Minibinder variants against an alkylhydroperoxidase AhpD family core domain protein

Target, an alkylhydroperoxidase AhpD family core domain protein from Actinomycetes: MENTSDNRFDNGMEVRRAVMSDAYVDNAIASTTGTDSEALQNHVTATVWGSVWTREGLSRRDRSLLNIGMLVALRANEELRGHVRGALTNGLTREEITEAIIQASGYCGAPAALSAMKVAQEVLDAELGPKS

Starting binder: QRLSDEDMREILMRAMAALRNDARDLDGDDDDGDVIRNFFRLILEAIANRNFRRAFKLLILLRRAIRRLRRRRRRR

In silico complex, binder last:
């Protein structure tokens, strides 16, 4: 079957909503539509979501775990907020998410991991309540 | 045929008011309410910046979001 850019975009949007939530996606679309960022947002939806997240070789859960580690290394804390929430949707626990950040401290450095942990805690507390 | 900025603003503000009324039951203290409020904030910002094309696009997307949220609540 031949893939088109339209087919890839629609598949990407479906996966993105499943992984990140409708609210996250709606807010991202609202922020970017009609701005300079619109084309990049559409490209990311078609490529990252439509061509990578749709692949069978890793589960959505494992992709979220891997993404958290990479976002720690990149110090991409705003993107990390969304992916911590998406990780919960994909079945990762609070403990697994914090362990991924602890793991990253050994490879990406403590300052990056400490910064990422503060951001992750904000999301986890908001979604699950404070750690008991 | 050509609409002034004041005409465009009035049209957009009326469309927003209609959607706000339509979405009153969705404007809770939850994620659905946050989405609705964020759309309205961004539409008003676009109008204030005279970006009427963006404001119109956002209104269309907001209407789609409202329909999606209502379908989800019906499927309980």
């Amino acid at each position: 079957m031949e893939n088109t850019s339209d087919n890839r975009f629609d598949n990407g949007m479906e996966v993105r909503r499943a992984v990140m939530s409708d609210a996250y996606v709606d807010n991202a679309i609202a922020s970017t539509t009609g701005t300079d960022s619109e084309a990049l947002q559409n490209h990311v939806t078609a490529t990252v979501w439509g061509s990578v997240w749709t692949r069978e070789g890793l589960s959505r859960r494992d992709r979220s775990l891997l993404n958290i580690g990479m976002l720690v290394a990149l110090r991409a804390n705003e993107e990390l907020r969304g992916h911590v929430r998406g990780a919960l949707t994909n079945g990762l626990t609070r403990e697994e998410i914090t362990e991924a950040i602890i793991q990253a401290s050994g490879y990406c450095g403590a300052p990056a991991a400490l910064s990422a942990m503060k951001v992750a805690q904000e999301v986890l507390d908001a979604e699950l309540g404070p750690k008991s | 045929q050509r609409l002034s900025d004041e005409d465009m603003r009035e049209i957009l503000m009326r469309a927003m008011a209609a959607l706000r009324n339509d979405a009153r039951d969705l404007d809770g203290d939850d994620d659905d309410g946050d989405v609705i409020r964020n759309f309205f904030r961004l539409i008003l910002e676009a109008i204030a910046n005279r970006n009427f094309r963006r404001a119109f696009k956002l209104l269309i997307l907001l209407r789609r979001a409202i329909r999606r949220l209502r379908r989800r609540r019906r499927r309980r």

All structures and effects on binding described here are computed estimates, and none has been tested by experiment.

1. The change is F to Y at position 39, and predicted binding weakens relative to the reference, the best design so far, which here is the starting binder. Binder F39, in helix 2, rests against the methyl group of target A30, a simple nonpolar contact. With Y39 the model cannot place the binder reliably, so there are no new contacts to compare. The added hydroxyl may be awkward to accommodate at this spot. F39 stays.

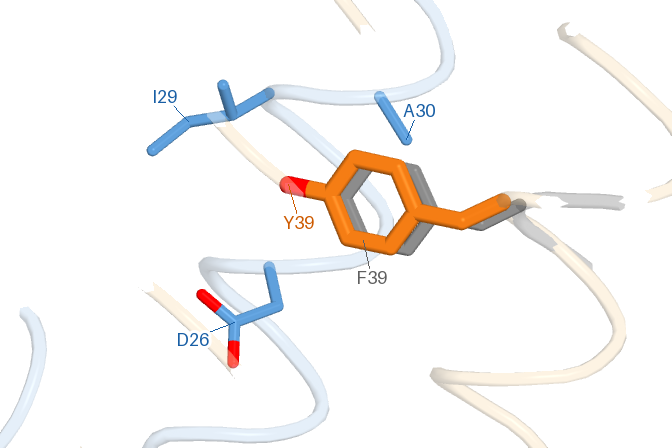
F to Y at binder position 39 near target D26, I29 and A30, with the old side chain in gray, the new one in orange and the target's residues in blue. Dashes in these pictures mark polar contacts in a single prediction; a bond that most other predictions lack is treated as absent in the text.

2. According to the prediction, the variant with K to R at position 57 binds the target better than the reference. Binder K57, in helix 3, lies against target T33 and forms a salt bridge with target E38, and R57 does the same. Elsewhere, binder F39 gains a contact with target D26. Arginine spreads its charge over a flat guanidinium group that pairs well with a carboxylate, which may explain the advantage over lysine, although the partners at position 57 are unchanged. R57 is carried forward, and this variant becomes the reference.

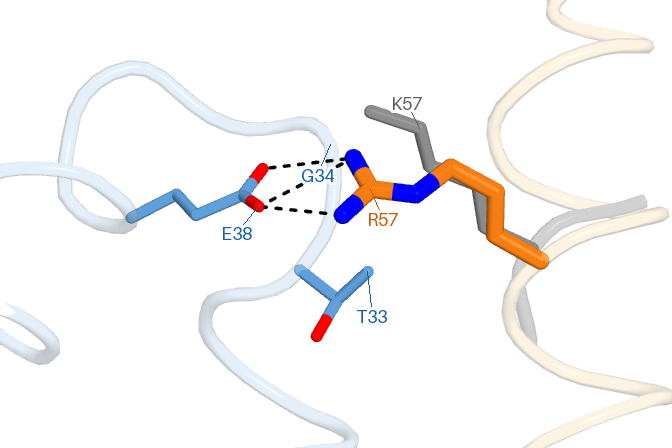
K to R at binder position 57, with target T33, G34 and E38.

3. For R to K at position 20, the computed effect on binding is essentially nil. Binder R20 sits in helix 1 and has no lasting contact with the target, and neither does K20. The change keeps the positive charge and involves no partner across the interface, which is consistent with the neutral result. The reference keeps R20.

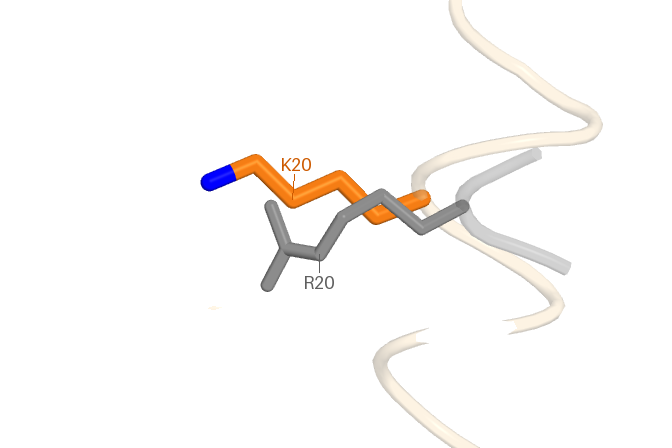
R to K at binder position 20, with no target residue close enough to be drawn.

4. The change is F to D at position 39, and predicted binding is far weaker than for the reference. The ring of binder F39 lies against target D26 and A30, whereas the D39 variant yields no dependable bound structure. Aspartate removes most of the nonpolar surface and would bring a negative charge close to target D26. Lost packing and charge repulsion are both plausible causes, and this variant cannot separate them. F39 is retained.

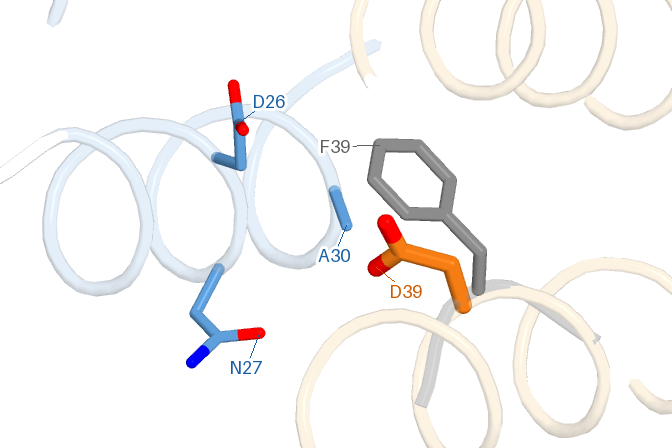
F to D at binder position 39, with the variant laid onto the earlier design's pose beside target D26, N27 and A30.

5. The variant with L to R at position 58 is predicted to bind much worse than the reference. Binder L58, in helix 3, makes a hydrophobic contact with target A30. With R58 the model finds no convincing way to seat the binder. An alanine methyl group offers nothing to offset a charge, so a long, charged side chain is probably a poor replacement for compact leucine. The reference keeps L58.

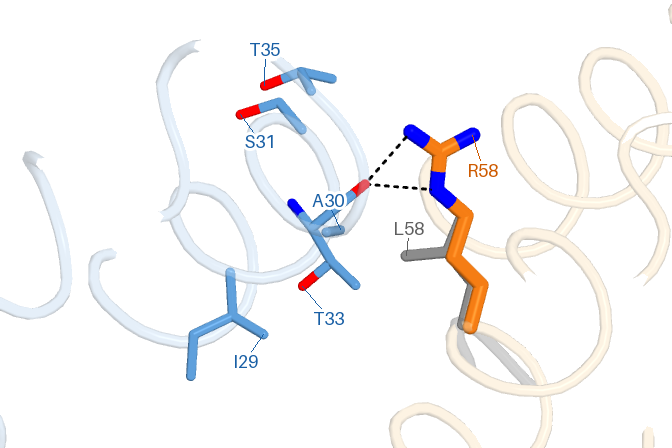
L to R at binder position 58, with target I29, A30, S31, T33 and T35.

6. For F to Y at position 39, now made alongside R57, the computed effect on binding is a loss. This time the complex can be read: binder Y39 lies against target D26 and A30, just as F39 does. The contacts alone therefore do not explain the result. The hydroxyl shows no hydrogen bond to the target, so it may give up some contact with water for no return. Phenylalanine outranks tyrosine in both backgrounds and stays.

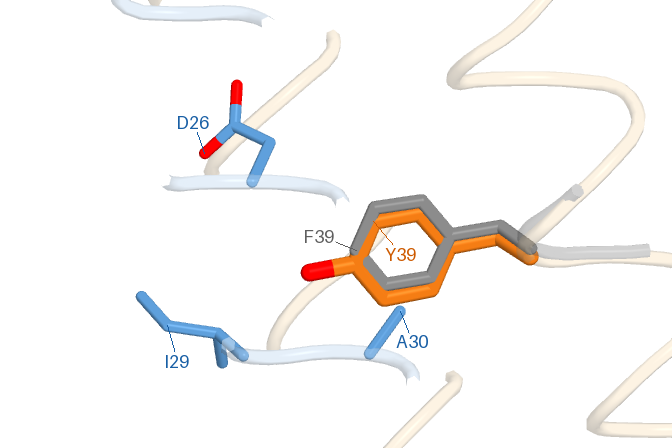
F to Y at binder position 39, with target D26, I29 and A30.

7. The change is D to M at position 34, and predicted binding is about level with the reference. Binder D34, in helix 2, only grazes target N27, and M34 comes no more fully into contact. Trading a short acid for a longer nonpolar side chain apparently matters little at the rim of the interface, where neither has much surface to engage. The change is not carried forward.

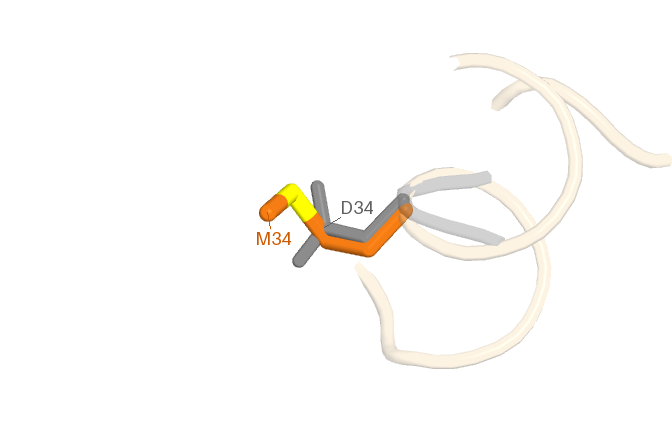
D to M at binder position 34, with no target residue close enough to be drawn.

8. According to the model, the variant with R to E at position 57 binds far worse than the reference. Binder E57 still lies against target T33, but the salt bridge that R57 makes with target E38 gives way to negative charges facing each other. Because the T33 contact survives, the reversal from attraction to repulsion is the likely source of the loss. R57 remains.

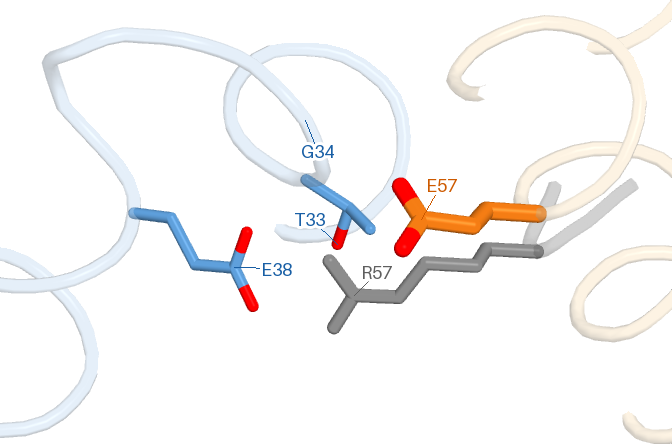
R to E at binder position 57, with target T33, G34 and E38.

9. For V to A at position 35, the prediction is no real change in binding. Binder V35, in helix 2, touches target A23, and the smaller A35 still reaches it. A single methyl group seems sufficient for this nonpolar contact, with valine's extra bulk adding little. With nothing gained, the reference keeps V35.

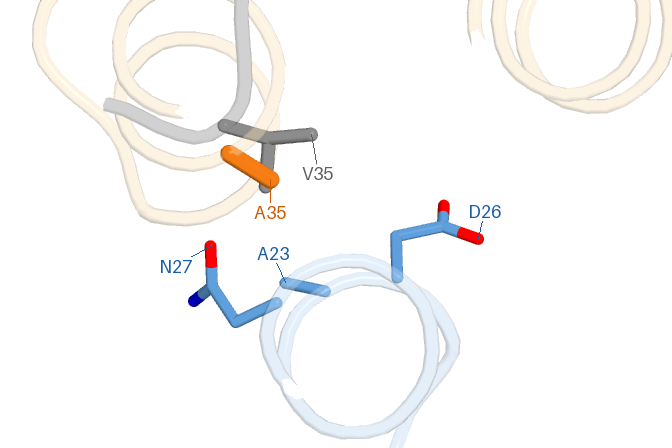
V to A at binder position 35, with target A23, D26 and N27.

10. The change is R to Y at position 54, and predicted binding falls far below the reference. Binder R54, in helix 3, hydrogen bonds to the backbone of target T33 and lies along target G34 and T35, all in a loop. The Y54 variant has no trustworthy placement on the target. Arginine is flexible and rich in hydrogen bond donors, which suits an exposed stretch of backbone, and a rigid aromatic ring probably cannot follow the loop in the same way. R54 stays.

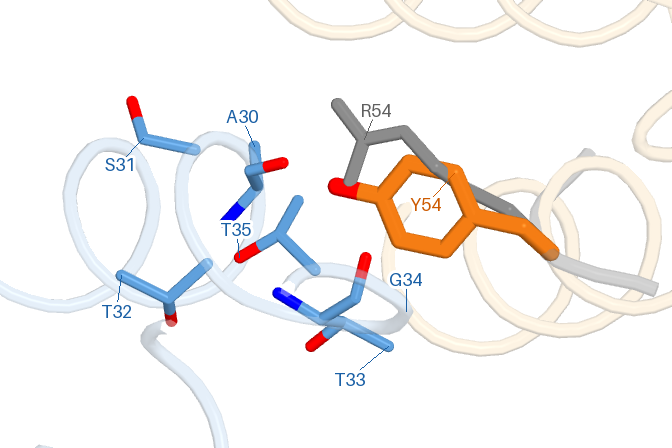
R to Y at binder position 54, with the variant laid onto the earlier design's pose beside target A30 through T35.

11. The variant with L to Y at position 58 is expected to bind much worse than the reference. In place of the contact between binder L58 and target A30, the model gives no settled complex. Tyrosine is uncharged, so charge cannot be the whole explanation for losses at this position. Its broad ring, like the broad tip of arginine in variant 5, may need more room than the surface around target A30 allows. L58 is retained.

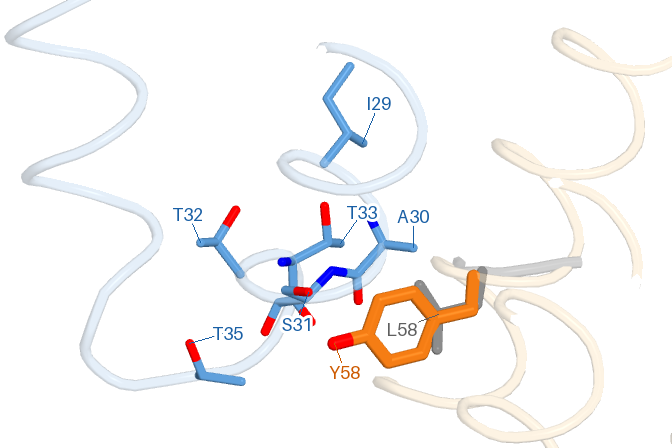
L to Y at binder position 58, with the variant laid onto the earlier design's pose beside target I29 through T33 and T35.

12. For R to D at position 57, the computed effect on binding is a loss. The salt bridge to target E38 disappears, and binder D57 only brushes target T33. The drop is smaller than with glutamate in variant 8, perhaps because the shorter aspartate does not bring its charge as close to target E38. Both acids rank below arginine, which supports a preference for positive charge here. The reference keeps R57.

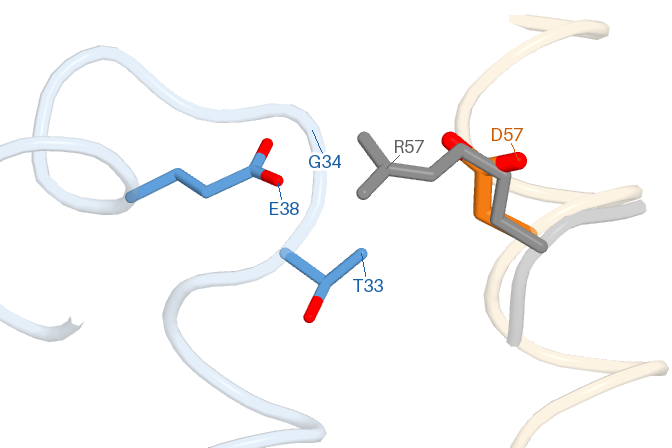
R to D at binder position 57, with target T33, G34 and E38.

13. The change is L to K at position 58, and predicted binding weakens relative to the reference. Where binder L58 has a nonpolar contact with target A30, K58 hydrogen bonds to the backbone of target A30 and T33 and leans against T33. Meanwhile, binder R54 shifts its backbone hydrogen bond from target T33 to G34. Slender lysine may fit where arginine and tyrosine do not, which would explain its milder penalty. Even so, its new hydrogen bonds apparently do not repay the lost leucine packing and the cost of drawing a charge out of water. L58 stays.

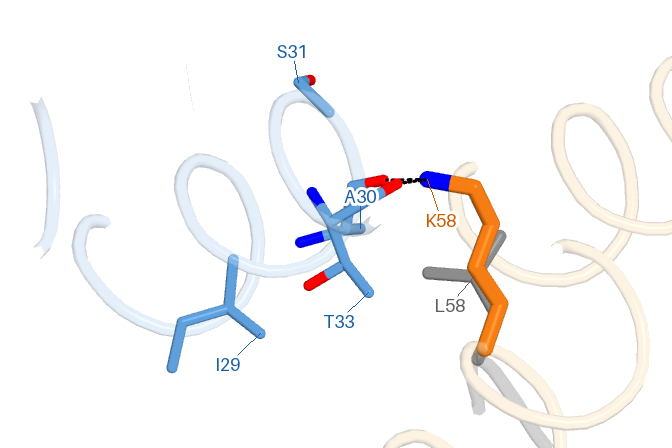
L to K at binder position 58, with target I29, A30, S31 and T33.

14. According to the prediction, the variant with L to Y at position 69 binds better than the reference. Binder L69, in helix 3, has no consistent contact with the target, whereas Y69 forms a hydrogen bond with target D26. Tyrosine reaches farther than leucine and ends in a hydroxyl well suited to an acidic partner. The gain probably comes from adding this bond at a position that has no target contact to give up. Y69 is carried forward, and this variant becomes the reference.

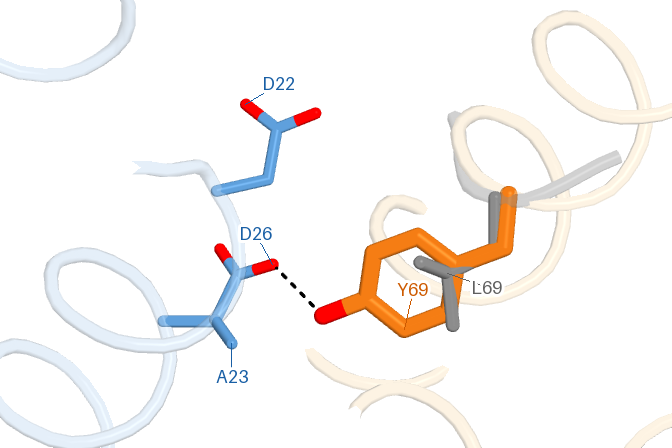
L to Y at binder position 69, with target D22, A23 and D26.

15. For L to Y at position 58, now made alongside Y69, the computed effect on binding is a large loss. Binder L58 still meets target A30 in the reference, and Y58 again leaves the model without a reliable complex. The added hydrogen bond at binder position 69 does not compensate, consistent with a local problem of fit near target A30. L58 remains.

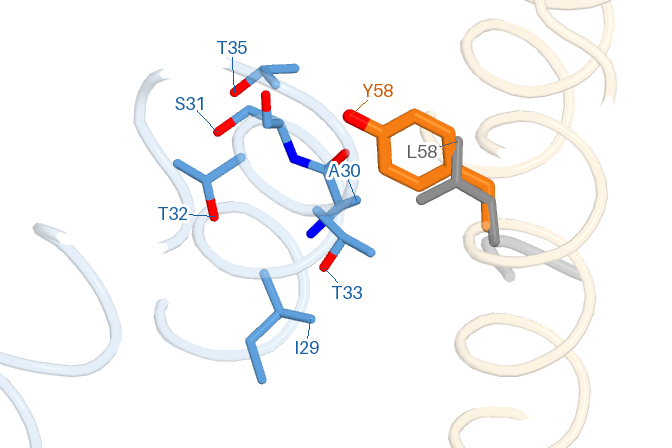
L to Y at binder position 58, with the variant laid onto the earlier design's pose beside target I29 through T33 and T35.

16. The change is A to G at position 55, and predicted binding is roughly the same as for the reference. Although it is next to binder R54 in helix 3, neither A55 nor G55 keeps a contact with the target. Glycine generally destabilizes helices, but no such cost is evident in this comparison. The reference keeps A55.

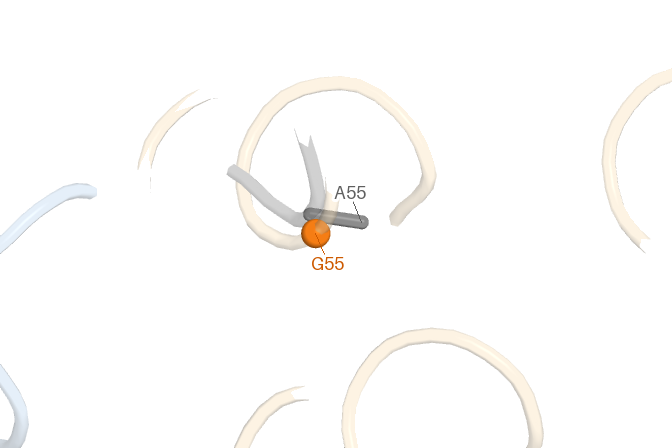
A to G at binder position 55, with no target residue close enough to be drawn.

The best design overall is variant 14, which carries K to R at position 57 and L to Y at position 69. It is predicted to bind far better than the starting binder, and its interface is modeled with confidence.

Final binder: QRLSDEDMREILMRAMAALRNDARDLDGDDDDGDVIRNFFRLILEAIANRNFRRAFRLLILLRRAIRRYRRRRRRR

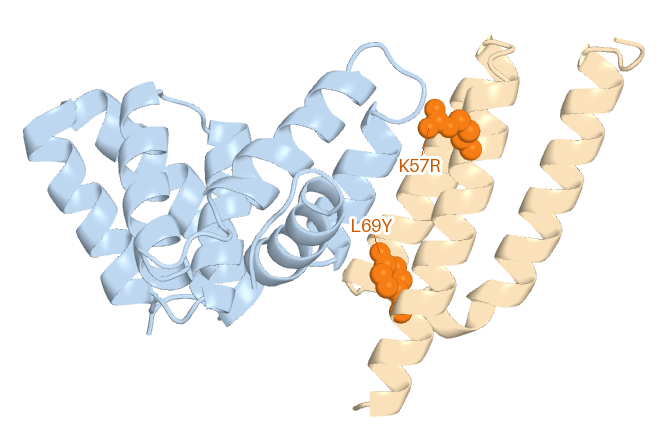
The whole final complex, with the target in pale blue, the binder in pale orange and the side chains changed from the start, R57 and Y69, as orange spheres.

The predictions favor a binder that lays helices 2 and 3 over a nonpolar patch around target A30 and surrounds it with matched polar contacts. Binder F39, L42 and L58 meet target A30, and binder L61 covers target I29 and T33. Phenylalanine is preferred at binder position 39 and leucine at 58, while either valine or alanine serves at 35, against target A23.

Around that patch, the predictions favor arginine at binder position 54 for the backbone of the target's T33 to T35 loop, arginine at 57 for target E38, and tyrosine at 69 for target D26. The final model also has salt bridges from binder R68 to target D26, binder R72 to target D22 and binder D31 to target R85, along with a hydrogen bond from binder N38 to target N27. Like charges remain close between binder R68 and target R17, and between binder D31 and target E127. Binder positions 31, 38, 42, 61, 68 and 72 are never varied, so their individual importance is unknown.

The changes tried at binder positions 20, 34 and 55 make little predicted difference. What the predictions disfavor is an acid at binder position 39 or 57, near the target's own acids, a charged side chain at 58, and tyrosine in place of the existing contacts at 39, 54 or 58.